# Fitting a minibinder to the strands of a glyoxalase

The surface covered by this 91-residue minibinder was a stretch of beta strands and adjoining loops on a glyoxalase from Solirubrobacterales, mixing hydrophobic and charged side chains. All structures here were computer models, and the binding outcomes were predictions drawn from them, not measurements.

Target sequence: MTVFPCLKISSRDLLRFYQEAFGLRLVAVFPPEGEEVDHAQLRLGDGAIMCGTRGATEQPLGATLTYWVLPDAAAVDALYARAIAAGATSVREPYVPDYGGRECGLADPDGNGWSFGTYAGEPG

Starting binder: GPSPSANGLSFDKETGILTVEDKNGEEFEIEIPEEYSDEDIEEILRELRENLEAHGFSDQEIQDKVMLFSWGLYNKVDLELLVKSVPVLPN

Here is the predicted structure of the unmutated complex.
């Protein structure tokens, strides 16, 4: 079973931002050109999002928060630095949570929250 | 511009044939009727998944392609345009 967060974005420029800031890979974007995005899909590791400027999912800008698992603390710190350099807003600088590991919080230019950490959830 | 097969996908609207190329250069074809019901869409997606598996695509690649075509077919988009929505990798 897979879950895909669906984000409302303000423009196609957010696709470039996600690739530059968070290292996401653009899987597809429809239409392939133009101002509006009906459907886009991006991946990082095993995770993916869908997004668009218009389409079936109607949400306000900045309405989404996602949590992404990275392999270790160095990866969290590196992604945070990369994201800040690319223009993300810091929500929480990298820190060590009470349970150990590493975590940070960022906001993209549209106000969506992006949390990155090393906690991979409890085994089922 | 890049050819329709540059990303391994092409669609011929006159025949209704979707062609998918794997990393070994082998191809498979899926026929997509000009008019299709929801039941037809599910059959097309099942056939697409089965062929992607048989051609050794990874689970993630299969998921990405099946989801793209699911979205495109249910929304009745221009399939020639849909196959162009996948970025072309550098040669």
């Amino acid at each position: 079973m897979t879950v895909f967060p669906c984000l409302k974005i303000s423009s196609r420029d957010l696709l470039r931002f996600y690739q530059e800031a968070f290292g996401l890979r653009l899987v597809a974007v429809f239409p392939p050109e133009g101002e509006e995005v009906d459907h886009a899909q991006l991946r990082l590791g095993d995770g993916a999002i869908m997004c668009g400027t218009r389409g079936a999912t109607e949400q306000p800008l900045g309405a989404t928060l996602t949590y992404w698992v990275l392999p270790d603390a160095a990866a969290v710190d590196a992604l945070y630095a990369r994201a800040i350099a690319a223009g993300a807003t810091s929500v929480r600088e990298p820190y060590v949570p009470d349970y150990g590991g590493r975590e940070c919080g960022l906001a993209d230019p549209d106000g969506n929250g992006w949390s990155f950490g090393t906690y991979a959830g409890e085994p089922g | 511009g890049p050819s329709p097969s540059a990303n391994g996908l092409s669609f011929d609207k006159e025949t209704g044939i979707l062609t998918v190329e794997d990393k070994n250069g082998e191809e498979f074809e899926i026929e997509i009727p000009e008019e299709y019901s929801d039941e037809d869409i599910e059959e097309i997606l099942r056939e697409l998944r089965e062929n992607l598996e048989a051609h050794g695509f990874s689970d993630q690649e299969i998921q990405d392609k099946v989801m793209l075509f699911s979205w495109g077919l249910y929304n009745k988009v221009d399939l020639e345009l849909l196959v162009k929505s996948v970025p072309v990798l550098p040669n």

At the start, the binder's second helix laid Gln60, Gln63 and Asp64 around target Arg43, Met67 against Phe4 and Met50, Leu68 against Ala28, and Trp71 against Phe30, Asp38 and His39. The third helix and its flanking loops followed the target from Leu26 to Pro32. Each mutant was built on, and compared with, the best design so far, called the current lead. Substitutions were always in the binder.

## 1. Positions 60 and 84

With histidine in place of Gln60 and tyrosine in place of Lys84, predicted binding was greatly impaired. Gln60 had hydrogen-bonded to target Arg25 and the Gly45 backbone and leaned on Arg43, while Lys84 only grazed Pro32. The mutant had no reliable docked arrangement, and neither substitution could be singled out.

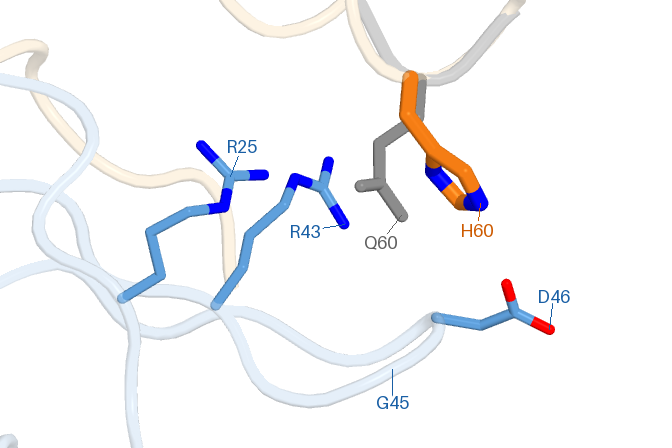
Histidine in place of Gln60, overlaid on the earlier pose near Arg25, Arg43 and Gly45, with the old side chain gray, the new one orange and target residues blue. Dashes in these pictures mark polar contacts in a single prediction; a bond that most other predictions lack is treated as absent in the text.

## 2. Positions 64 and 82

The outcome of threonine in place of both Asp64 and Leu82 was a large loss in predicted engagement. Asp64 had formed a salt bridge with target Arg43 and a hydrogen bond with Gln41, and Leu82 had rested on Phe30. No dependable complex emerged, perhaps because threonine offered neither the charge of one nor the hydrophobic reach of the other.

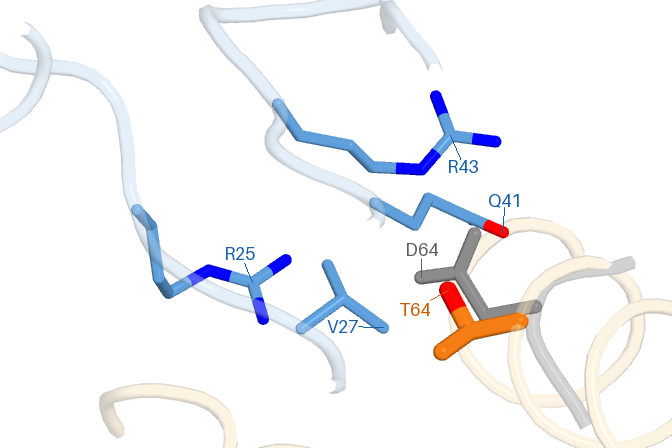
Threonine in place of Asp64, overlaid on the earlier pose near target Val27, Gln41 and Arg43.

## 3. Position 81

As a result of glutamate in place of Leu81, predicted affinity increased. Leucine had touched target Phe30 and Pro32, and glutamate kept only Phe30. Elsewhere, Met67 came to rest against target Gln41, Leu68 gained a backbone hydrogen bond to it, and Asp64 now bonded to it through its backbone. The gain may have come from this reseating of the second helix. The mutant became the current lead.

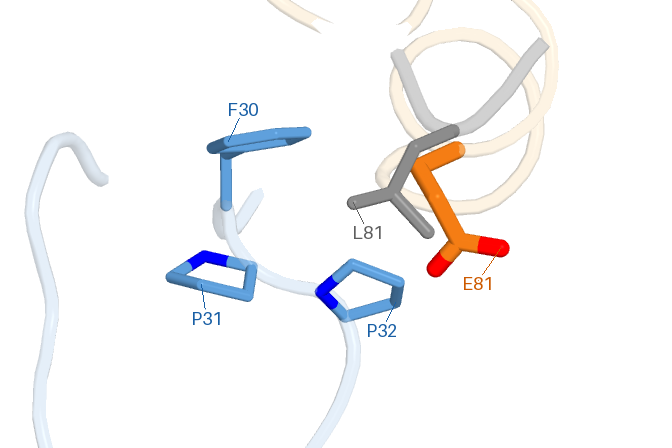
Glutamate in place of Leu81, beside target Phe30, Pro31 and Pro32.

## 4. Position 64

The variant with glutamate in place of Asp64 was predicted to bind far worse. Glutamate kept the salt bridge to target Arg43 and added one to Arg25, but the backbone bonds from positions 64 and 68 to Gln41 disappeared, as did Gln60's bond to Gly45. The extra methylene probably shifted the helix, costing more than the new charge pairing returned.

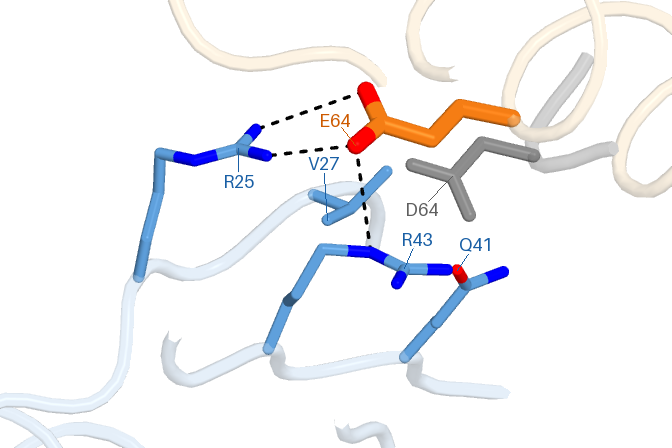
Glutamate in place of Asp64, among target Arg25, Val27, Gln41 and Arg43.

## 5. Positions 77 and 86

Introduced together, proline in place of Val77 and alanine in place of Val86 gave a badly compromised predicted affinity. Val77 had lain against target Phe30, and Val86 had brushed Val27 and Ala28. The mutant could not be placed with confidence. Proline may have constrained its loop, though alanine's share was unknown.

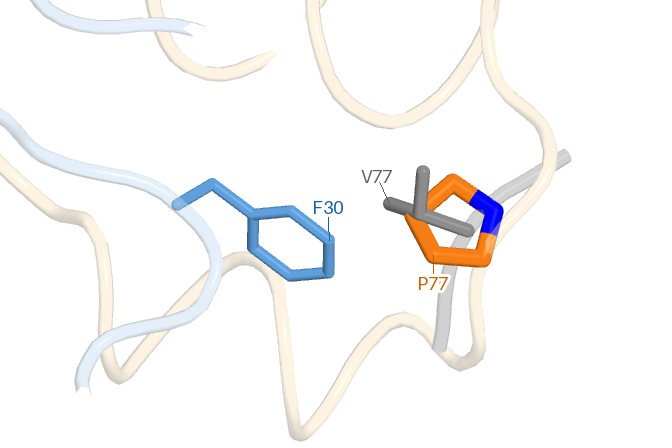
Proline in place of Val77, overlaid on the earlier pose beside target Phe30.

## 6. Positions 60 and 68

When methionine went in place of Gln60 and serine in place of Leu68, the predicted verdict was severe impairment. Gln60 had contacted target Arg43 and Gly45, while Leu68 had covered Ala28 and bonded to Gln41 through its backbone. The modelled docking became unreliable. Small, polar serine plausibly left Ala28 poorly covered.

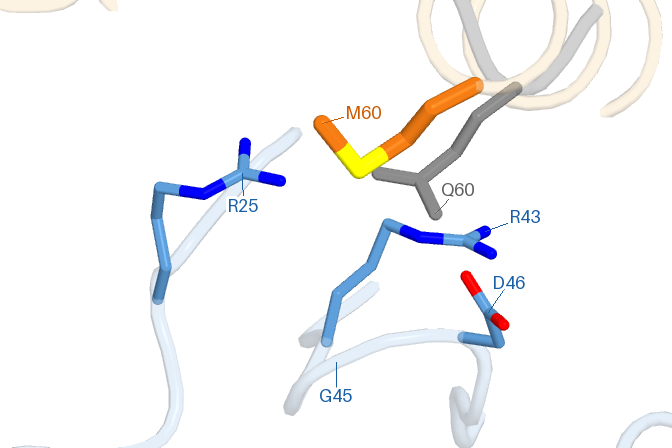
Methionine in place of Gln60, near target Arg25, Arg43, Gly45 and Asp46.

## 7. Positions 78 and 89

Glutamine in place of Asp78, with phenylalanine in place of Leu89, brought a large loss in computed binding. Asp78 had only skimmed target Phe30, and neither Leu89 nor the new residues held a lasting contact. Yet Met67 came away from target Gln41 and Met50, and Asp64 lost its backbone bond to Gln41. The local contacts did not explain these distant effects.

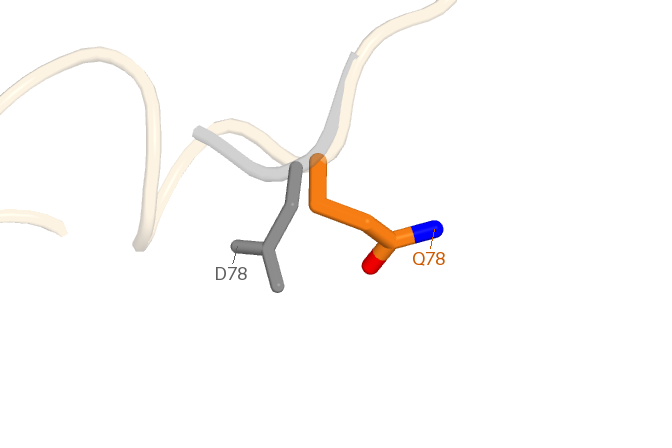
Glutamine in place of Asp78, with no target residue near enough to draw.

## 8. Positions 68 and 86

With glycine in place of Leu68 and isoleucine in place of Val86, expected affinity fell sharply. Leu68 had engaged target Ala28 and Gln41, whereas Val86 sat at the fringe of Val27 and Ala28. No convincing complex was found. Glycine, which removes the side chain and tends to destabilize helices, seemed the likelier cause, but it was not tested alone.

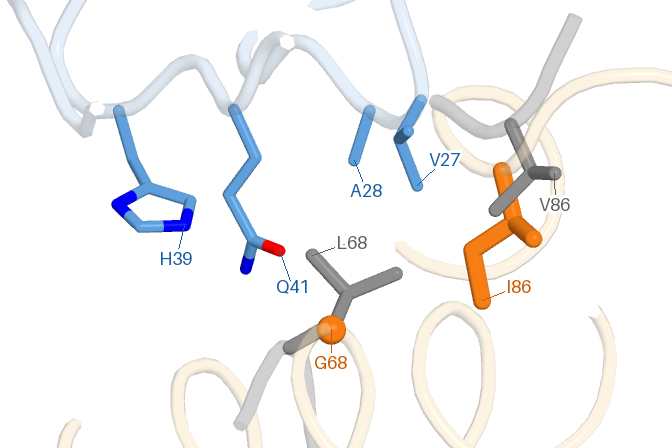
Glycine in place of Leu68 and isoleucine in place of Val86, near target Val27, Ala28, His39 and Gln41.

## 9. Positions 87 and 89

The variant with valine in place of Pro87 and aspartate in place of Leu89 was predicted to be beneficial. Valine kept proline's packing on target Leu26 and Val27 and added a backbone-to-backbone hydrogen bond with Val27. Unlike proline, it has an amide hydrogen to offer a neighbouring strand. Asp89 made glancing contact with Arg25, where leucine had made no stable contact, so opposite charges may also have helped. Both substitutions entered the current lead.

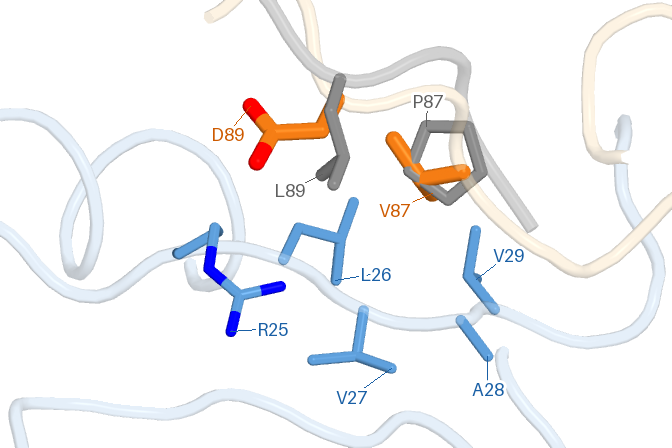
Valine in place of Pro87 and aspartate in place of Leu89, along target Arg25 to Val29.

## 10. Positions 60 and 68

Introduced into the binder, methionine in place of Gln60 and phenylalanine in place of Leu68 left predicted affinity much weaker. Methionine lay against target Arg43 and Asp46 without glutamine's hydrogen bonds. Phenylalanine reached His39 as well as Ala28, but lost the backbone bond to Gln41. Met67 also left Gln41, while Ser85 gained a bond to the target's Val29 backbone. Either substitution might have been responsible.

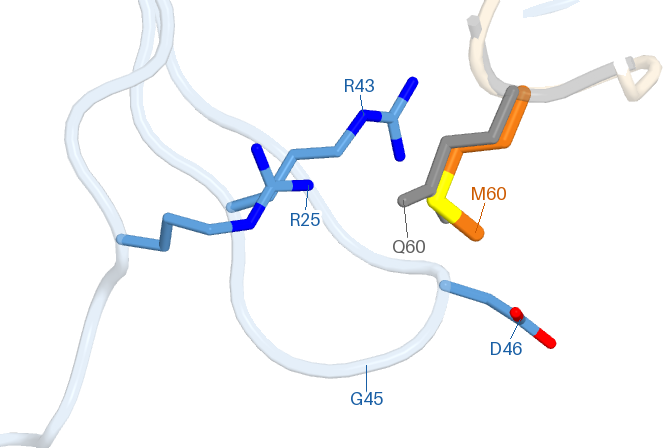
Methionine in place of Gln60, beside target Arg25, Arg43, Gly45 and Asp46.

## 11. Position 68

With only phenylalanine in place of Leu68, the predicted verdict was heavy impairment. The ring spread from target Ala28 onto Phe30, His39 and Gln41. However, positions 64 and 68 both lost their backbone bonds to Gln41, Lys84 left Pro32, and Ser85 again gained its extra bond to Val29. In this setting, the broader packing apparently came at the expense of the helix's seating.

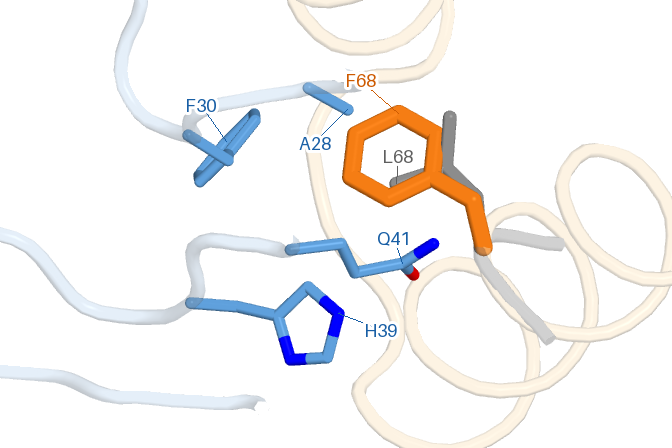
Phenylalanine in place of Leu68, among target Ala28, Phe30, His39 and Gln41.

## 12. Position 85

The outcome of glycine in place of Ser85 was essentially no change in predicted engagement. Glycine gave up serine's packing on target Phe30 but retained the backbone-to-backbone bond with Val29, suggesting that the main chain did the useful work here. The current lead stayed.

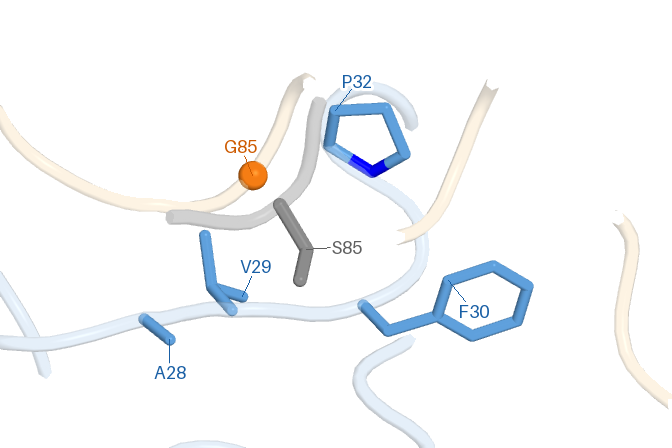
Glycine in place of Ser85, near target Ala28, Val29, Phe30 and Pro32.

## 13. Positions 86 and 87

As a result of lysine in place of Val86 and tyrosine in place of Val87, predicted affinity dropped steeply. The valines had run alongside target Leu26 to Ala28, with Val87 supplying the backbone bond. The mutant found no trustworthy binding position, possibly because the longer side chains disturbed this strand-like pairing.

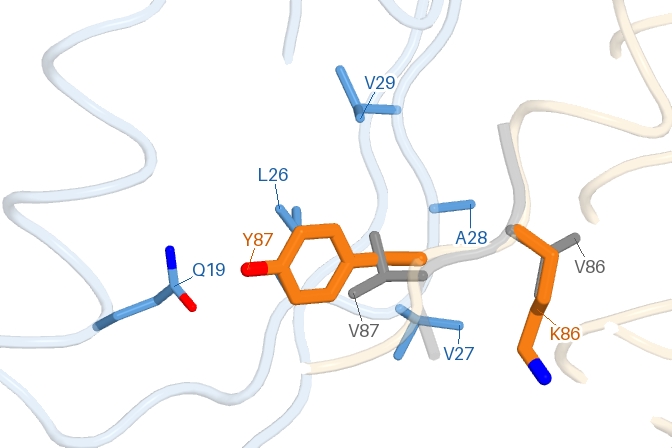
Lysine in place of Val86 and tyrosine in place of Val87, near target Gln19 and Leu26 to Val29.

## 14. Position 60

Methionine in place of Gln60, on its own, was about inconsequential for predicted binding. It traded hydrogen bonds with target Arg25 and Gly45 for packing on Asp46, while staying against Arg43. Those bonds therefore looked dispensable, pointing to position 68 as the likelier problem in mutants 6 and 10. The current lead kept glutamine.

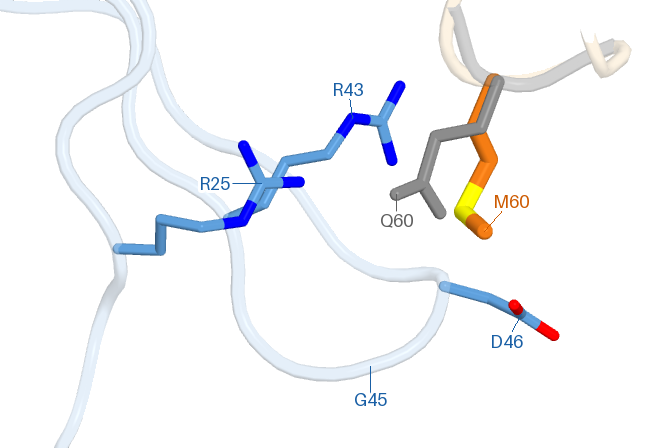
Methionine in place of Gln60, with target Arg25, Arg43, Gly45 and Asp46.

## 15. Positions 68 and 77

Introduced together, methionine in place of Leu68 and phenylalanine in place of Val77 gave a far poorer predicted affinity. The original residues had covered target Ala28 and Phe30, respectively, and the mutant yielded no credible pose. Staying hydrophobic was apparently not enough, though which change mattered was unresolved.

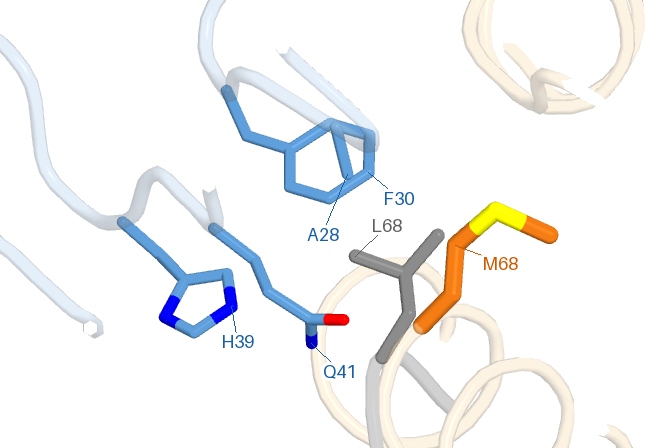
Methionine in place of Leu68, near target Ala28, Phe30, His39 and Gln41.

## 16. Positions 68 and 85

With phenylalanine in place of Leu68 and glycine in place of Ser85, the predicted verdict was improvement. The ring contacted target Ala28, Val29, Phe30 and His39, and this time the backbone bonds to Gln41 survived. Gly85 kept the main-chain bond to Val29. On the same lead, phenylalanine alone had been very damaging and glycine alone neutral, so the benefit depended on the pair. Removing serine's side chain may have let the ring settle without displacing the helix. Both substitutions were kept.

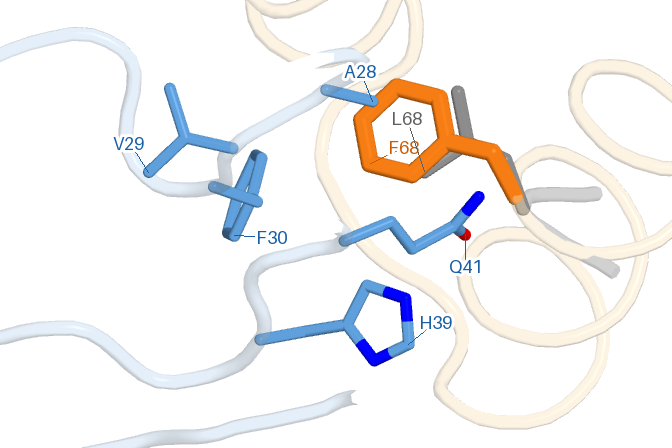
Phenylalanine in place of Leu68, against target Ala28, Val29, Phe30, His39 and Gln41.

## What the target wanted

Mutant 16 was the best design overall, with a confidently modelled interface and far better predicted binding than the start. It carried Phe68, Glu81, Gly85, Val87 and Asp89.

Final binder: GPSPSANGLSFDKETGILTVEDKNGEEFEIEIPEEYSDEDIEEILRELRENLEAHGFSDQEIQDKVMFFSWGLYNKVDLEELVKGVVVDPN

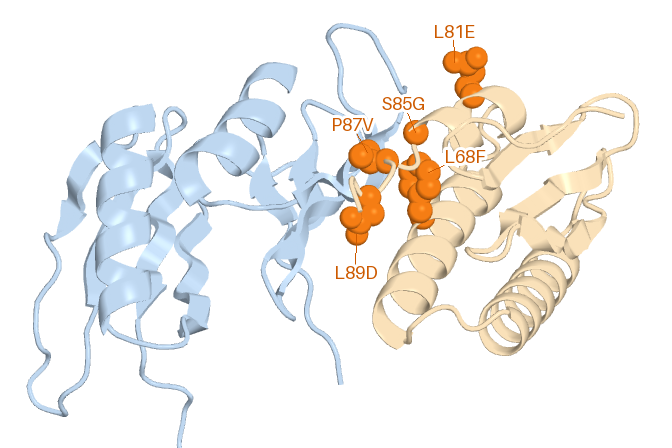
The whole final complex, with the target pale blue, the binder pale orange and side chains that differ from the start as orange spheres.

The predictions favored a second helix seated against target Gln41, with a short acidic side chain at binder position 64 facing Arg43. Position 68 suited leucine over target Ala28, or better, phenylalanine paired with glycine at 85. Binder Met67, Trp71, Val77 and Leu82 supplied hydrophobic cover over target Phe4, Met50 and Phe30, although none was tested individually.

Along the target strand, the models favored main-chain bonds from binder positions 85 and 87 to Val29 and Val27, with valine at 87 accompanied by aspartate at 89. Position 81 preferred glutamate to leucine, and position 60 accepted glutamine or methionine. The predictions argued against lengthening Asp64, against phenylalanine at 68 while Ser85 remained and, less conclusively, against small residues at 68 or long ones at 86 and 87. Extra contacts were a poor trade when they cost the backbone bonds to target Gln41.